Interviewer: The target is a BrnT family toxin: NRMNQKKNDISFESAILVFEDPLRISIQDRHTNGEERLQTIGRVKGVLMLLVAHTFFDEDDCDIIRIISARQVTIAERNKYEHG

The starting nanobody, numbered sequentially along its chain, is: QVQLQESGGGLVQPGGSLRLSCSASGSLSSFYVVGWYRQALGKQRELVANIYFDGETNYIDSVKGRFTISRDNAKNMVYLQMNSLKPEDTAVYFCNAIKVRRKGGPYAYMYWGQGTQVTVSS

Computed backbone of the complex, before any changes:
Amino acid sequence: NRMNQKKNDISFESAILVFEDPLRISIQDRHTNGEERLQTIGRVKGVLMLLVAHTFFDEDDCDIIRIISARQVTIAERNKYEHG
Amino acid sequence: QVQLQESGGGLVQPGGSLRLSCSASGSLSSFYVVGWYRQALGKQRELVANIYFDGETNYIDSVKGRFTISRDNAKNMVYLQMNSLKPEDTAVYFCNAIKVRRKGGPYAYMYWGQGTQVTVSS
């Protein structure tokens, strides 16, 4: 595991916390057969800002999210979250 | 599947208290994070408080010191104790939980309750 560490390695657990940010913003990449693919920018525990690529599938009482990737935001993405 | 059901809402005077409860039909200990959201008439749903699997809690500024979230995994219950209630706390309150699944994923499953009305008026 240590030999596979990379810059901006973001855990799955950190990535899912983006969805607790009520100010998060999501941009749909595409929509196929009821499954949306999105990029969501949000703040984790008030400190870390992430861009999370994920799917979204809605069932009546459950939202199903599969995390594809996560990374820290760029300056442009941070500005979009803060101003946009 | 998991079902969340809220209870404890009602009408209360300013300065009063209410305790909201959320029961889960599955094992609450399997949830990564459980929380309360609220939605006032004509407004967006907003997070109020959440509690993580390790016991860490988070609150929005407007409720800090007045609201307390807690969980009882043995009873499959999450509570929101609301003290010093104000008219601006009037909203439908929703229980929310996130379960994670690594097999075949990673997946996050978000569950919502149906909501319970809290009304604070003189």

Designer: Every structure and effect here is computed by prediction, and none is measured.

Interviewer: Step one is Y32F/A108V. What is the predicted effect on binding?

Designer: Improvement, so both carry forward. In the binder's CDR3, Val108 keeps alanine's contact with target Ile16 and backbone hydrogen bond to Ile65, and also reaches Ile67. In CDR1, Phe32 still meets target Glu13 and Ile16 but leaves Leu17. Better hydrophobic filling may outweigh losses elsewhere, including a salt bridge to target Lys45.

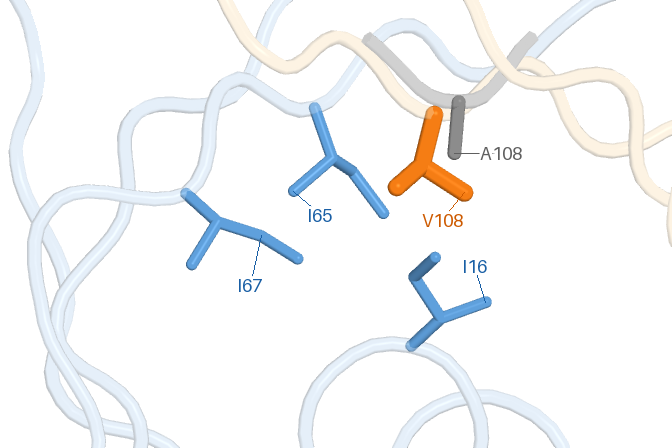
A108V beside target Ile16, Ile65 and Ile67, with the old side chain gray, the new one orange and target residues blue. These views use one predicted model apiece and draw its polar contacts as dashes; the text goes by what most predictions agree on, which may be fewer bonds.

Interviewer: Is F32R/V100L/Y109S predicted to help or harm?

Designer: It harms greatly, leaving no reliable binding arrangement. Binder Phe32 and CDR3's Val100 lie against target Ile16, and Tyr109 against Cys62 and Ile64. Replacing the rings with charged or small polar groups plausibly undermines that packing.

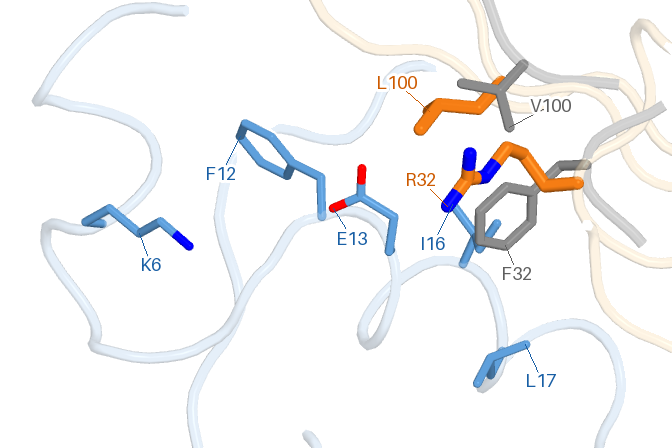
F32R and V100L near target Phe12, Glu13, Ile16 and Leu17.

Interviewer: Would P106I improve on the best design so far?

Designer: Yes, a predicted improvement, and we keep it. Like proline, this CDR3 isoleucine touches target Phe12 and hydrogen-bonds to the Ile67 backbone, but it also packs against Ile67. The branched side chain probably fills that hydrophobic patch better.

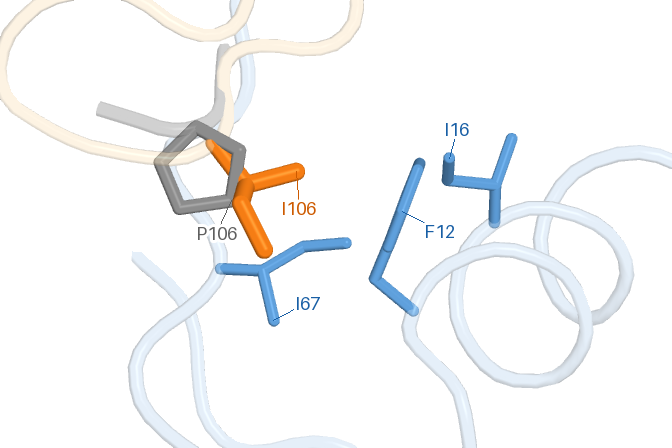
P106I with target Phe12, Ile16 and Ile67.

Interviewer: What is the forecast for I98V/R102L/V108L, all in CDR3?

Designer: Unchanged, so we leave them out. Binder Leu108 additionally reaches target Phe19, but Val98 only grazes Glu20, and Leu102 loses arginine's contact with Phe12. Gains and losses may cancel.

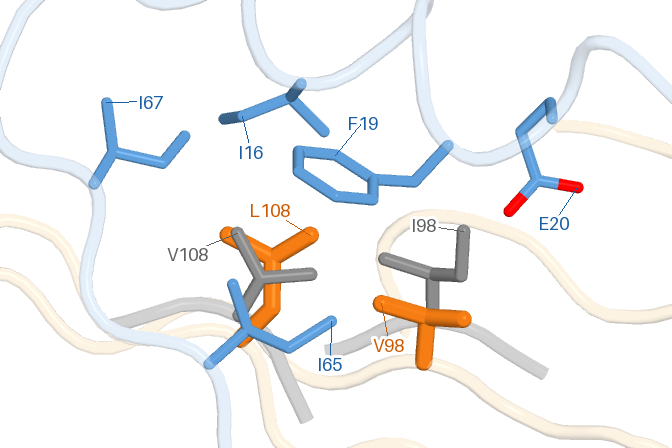
V108L and I98V near target Ile16, Phe19, Glu20 and Ile67.

Interviewer: Does V33Y/V100N/Y109D help or harm predicted binding?

Designer: It harms. In CDR1, Tyr33 adds target Leu17 to valine's Glu20 contact. Binder Asn100 stays against target Ile16, while Asp109 keeps Cys62 but loses Ile64. Polar groups may suit these hydrophobic spots poorly, though no substitution is isolated.

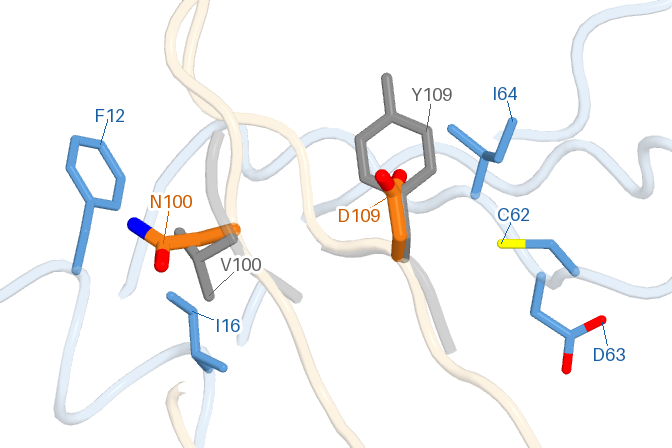
Y109D and V100N near target Ile16, Cys62 and Ile64.

Interviewer: Should V100I/R102G/Y109N replace the best design so far?

Designer: No, it is a large predicted setback, with no trustworthy placement on the target. The original side chains touch target Ile16, Phe12, and Cys62 with Ile64, respectively. Losing the binder's Tyr109 ring is a recurring suspect, and glycine could also loosen the loop.

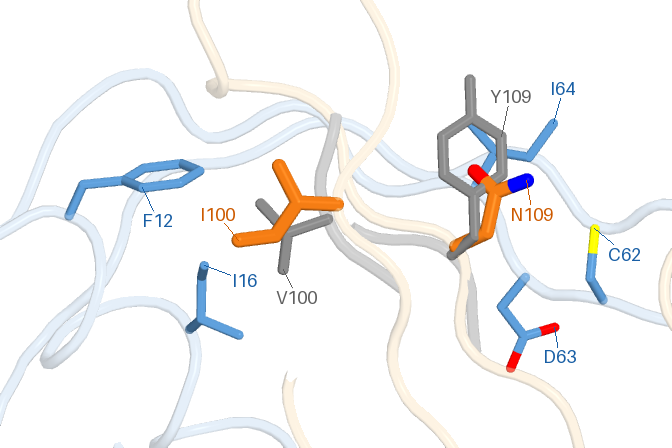
Y109N and V100I near target Phe12, Ile16, Cys62 and Ile64.

Interviewer: Sum up the prediction for Y52L/R102L/Y107W.

Designer: Improvement, and all three stay. CDR2's Leu52 preserves the contact with target Leu17, and Leu102 the one with Phe12. CDR3's Trp107 spans target Ile64 as well as Arg66, which tyrosine already touches. The broader ring may contribute, but the credit cannot be divided.

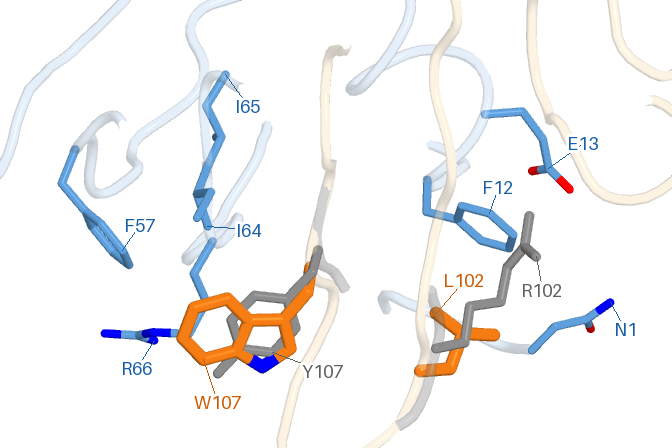
Y107W and R102L near target Phe12, Phe57, Ile64 and Arg66.

Interviewer: Is R101D/G104H/M110S, in CDR3, expected to help or harm?

Designer: It helps, and all three are adopted. Binder Ser110 keeps methionine's backbone hydrogen bond to target Asp63. Position 101 remains without a lasting contact, and His104 loses glycine's faint touch on target Arg66. These contacts don't explain the gain, though elsewhere binder Phe32 regains target Leu17 and binder Asp54 forms a salt bridge with target Lys45.

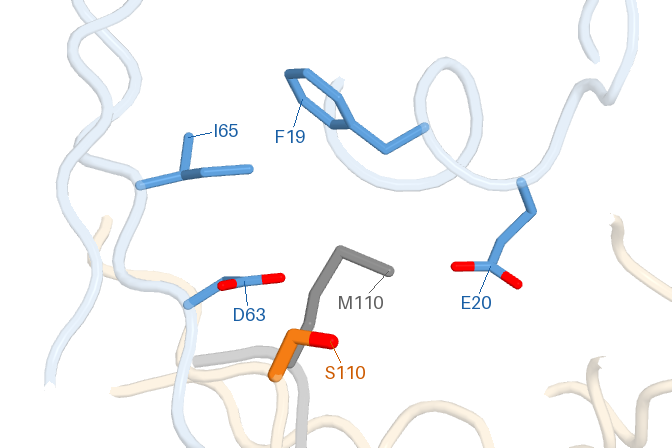
M110S near target Phe19, Glu20, Asp63 and Ile65.

Interviewer: Would switching to E56D/W107Y improve predicted binding?

Designer: No, it's a lateral move, so we don't switch. CDR2's shorter Asp56 keeps the salt bridge to target Lys45 but no longer packs against it. Binder Tyr107 holds target Arg66 while giving up tryptophan's contacts with Phe57 and Ile64. Those extra contacts appear dispensable here.

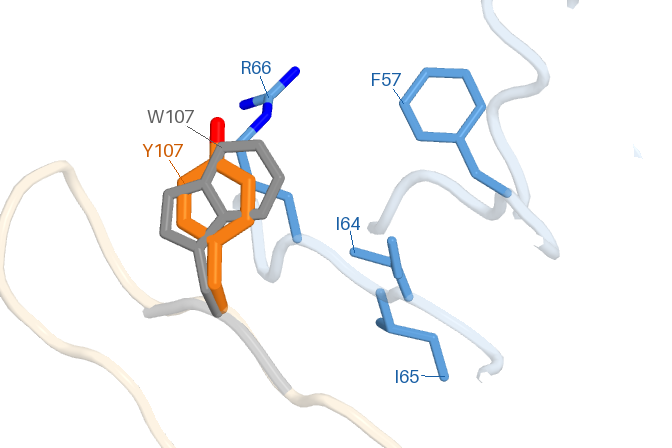
W107Y with target Phe57, Ile64 and Arg66.

Interviewer: Briefly, what is predicted for F32Y/Y109R/Y111F?

Designer: A steep decline. Binder Tyr32 retains target Ile16 but loses Glu13 and Leu17. Arg109 keeps target Ile64 and loses Cys62, which CDR3's position 111 touches with either ring. Binder Val108 also leaves target Ile16, so the damage may reflect looser packing across both loops.

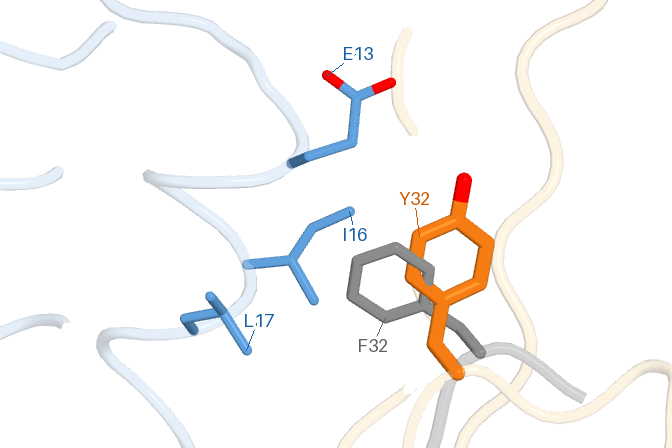
F32Y with target Glu13, Ile16 and Leu17.

Interviewer: Does V100R alone help or harm in the prediction?

Designer: It harms greatly, even though the arginine still touches target Ile16 and adds a salt bridge to Glu13. I infer that this hydrophobic spot suits compact valine, and the ion pair cannot repay the cost of accommodating a long, charged side chain.

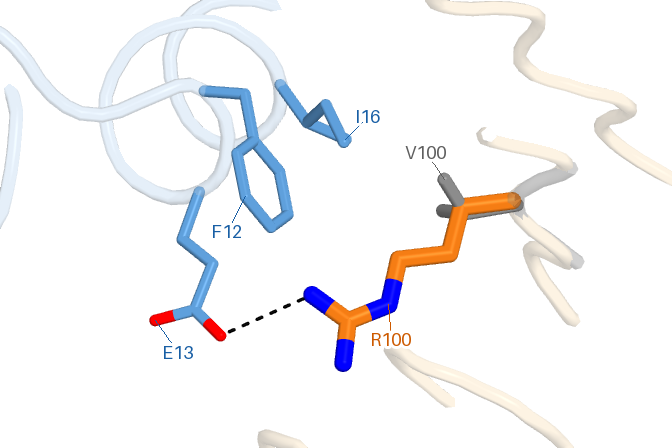
V100R with target Phe12, Glu13 and Ile16.

Interviewer: Would I98L/W107Y/S110L be an upgrade?

Designer: No, a predicted setback. Binder Leu98 rests on target Ile16 and Glu20, where isoleucine only brushes Glu20. Leu110 keeps the backbone bond to target Asp63 and adds packing there, while Tyr107 again loses Phe57 and Ile64. Since W107Y appears in an earlier neutral step, I suspect the leucines, which press against acidic groups.

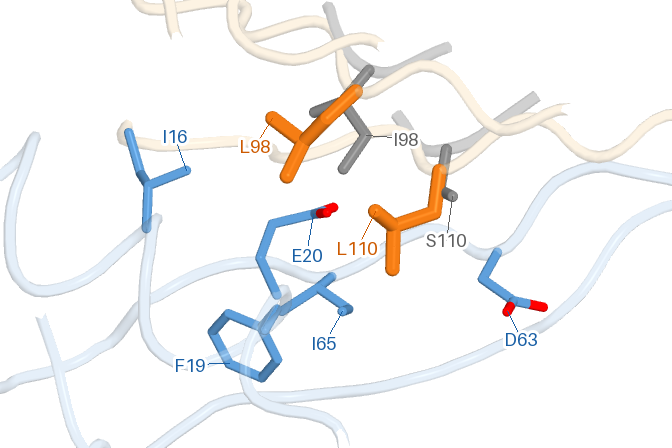
S110L and I98L near target Ile16, Glu20 and Asp63.

Interviewer: A verdict on the predicted effect of V33Y alone?

Designer: Decline. Tyrosine keeps valine's packing against target Glu20 and adds a hydrogen bond to it. The contacts don't account for the loss, though the ring may be too bulky here.

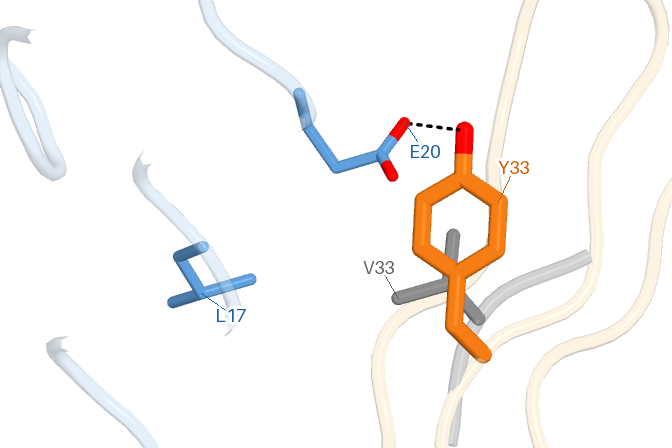
V33Y with target Leu17 and Glu20.

Interviewer: Is I106M/S110P likely to help or harm binding?

Designer: It harms greatly, and no dependable complex is predicted. Binder Ile106 and Ser110 normally make backbone hydrogen bonds with target Ile67 and Asp63. Proline lacks an amide hydrogen and restricts the backbone, so it could break that strand pairing. Methionine might also fit target Phe12 and Ile67 less well.

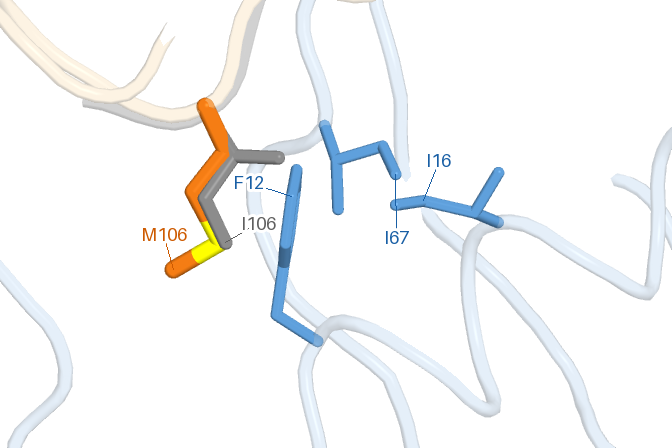
I106M with target Phe12, Ile16 and Ile67.

Interviewer: Would V33F/L52I beat the best design so far?

Designer: No, predicted binding falls. Binder Phe33 reaches target Ile16 and Leu17 as well as Glu20, and Ile52 keeps Leu17, but binder Phe32 loses its Leu17 contact. A ring at 33 may crowd its neighbor, consistent with the tyrosine results.

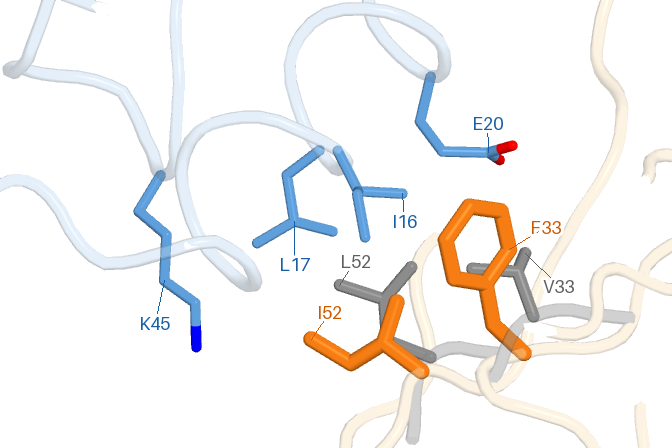
V33F and L52I near target Ile16, Leu17 and Glu20.

Interviewer: What is the short prediction for Y109N alone?

Designer: A sharp decline. Asparagine keeps target Cys62 but loses Ile64. This isolates position 109 and suggests that losing its ring contributes to the earlier declines with serine, aspartate, asparagine and arginine.

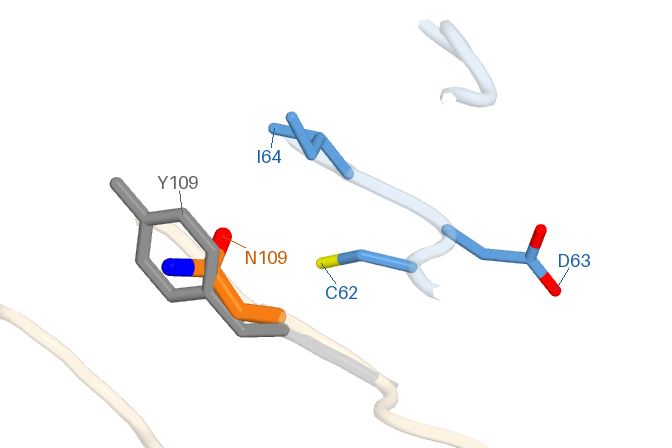
Y109N with target Cys62, Asp63 and Ile64.

Interviewer: Does L52I/D54S/V108L help or harm modelled binding?

Designer: It harms. Binder Ile52 keeps target Leu17 and Leu108 again adds Phe19, but CDR2's Ser54 gives up the salt bridge to target Lys45. That loss is a plausible cause, although L52I also appears in another weaker variant.

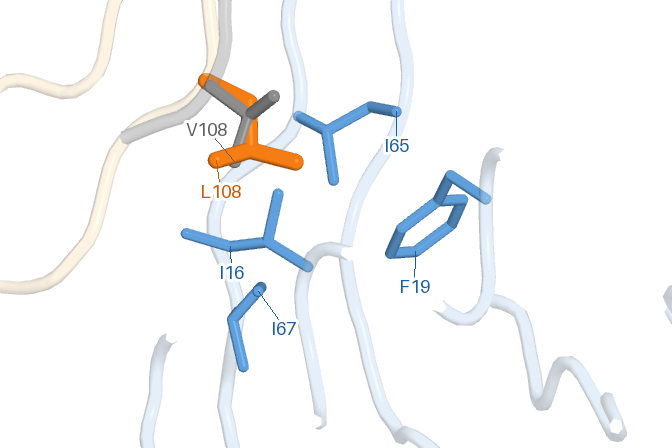
V108L with target Ile16, Phe19, Ile65 and Ile67.

Interviewer: Would Y109F improve on the best design so far?

Designer: No, it is predicted to do about as well, so tyrosine stays. Phenylalanine covers target Cys62 and Ile64 just the same, suggesting that the ring matters and the hydroxyl adds little.

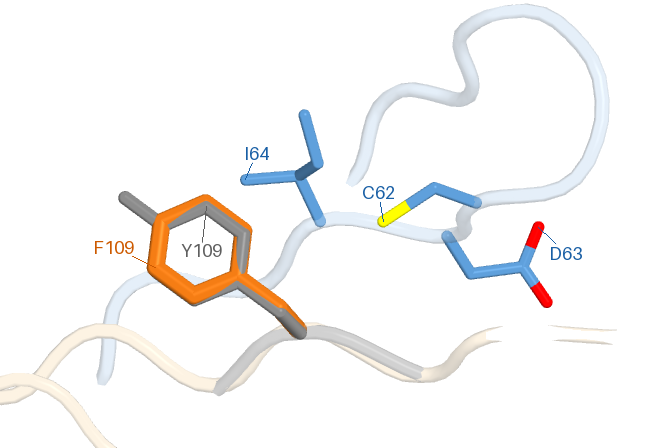
Y109F with target Cys62, Asp63 and Ile64.

Interviewer: Which design is best overall?

Designer: The one carrying Y32F/Y52L/R101D/R102L/G104H/P106I/Y107W/A108V/M110S. Its interface is confidently modelled, and its predicted binding is far better than at the start. Its sequence is: QVQLQESGGGLVQPGGSLRLSCSASGSLSSFFVVGWYRQALGKQRELVANILFDGETNYIDSVKGRFTISRDNAKNMVYLQMNSLKPEDTAVYFCNAIKVDLKHGIWVYSYWGQGTQVTVSS

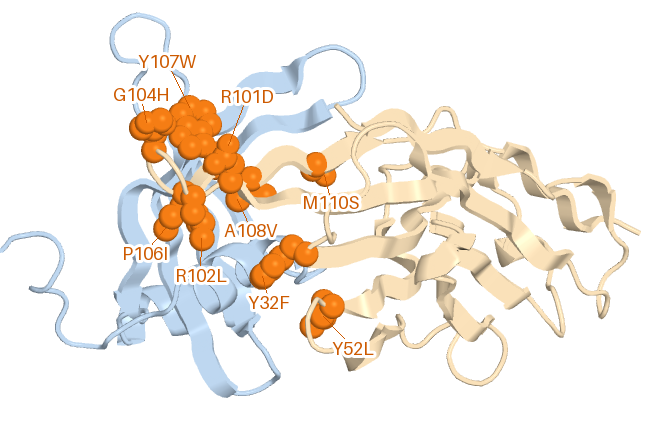
The whole final complex, with the target pale blue, the binder pale orange and side chains that differ from the start as orange spheres.

Interviewer: What does this target want from a binder?

Designer: The predictions favor a CDR3 that pairs with the target's strand, through backbone hydrogen bonds from binder positions 106, 108 and 110 to target Ile67, Ile65 and Asp63. Its side chains should cover the neighboring hydrophobic surface. The best-supported choices are isoleucine at 106 against target Phe12 and Ile67, an aromatic ring at 109 over Cys62 and Ile64, and compact valine at 100 against Ile16.

With less direct evidence, they favor binder Val108 and Phe32 around target Ile16, Leu52 on target Leu17, tryptophan or tyrosine at 107 on target Arg66, and acidic CDR2 residues near target Lys45. Small valine suits binder position 33 beside target Glu20.

They disfavor small polar or charged residues at 109, arginine at 100, rings at 33 and probably proline at 110. An added salt bridge or hydrogen bond does not by itself improve predicted binding.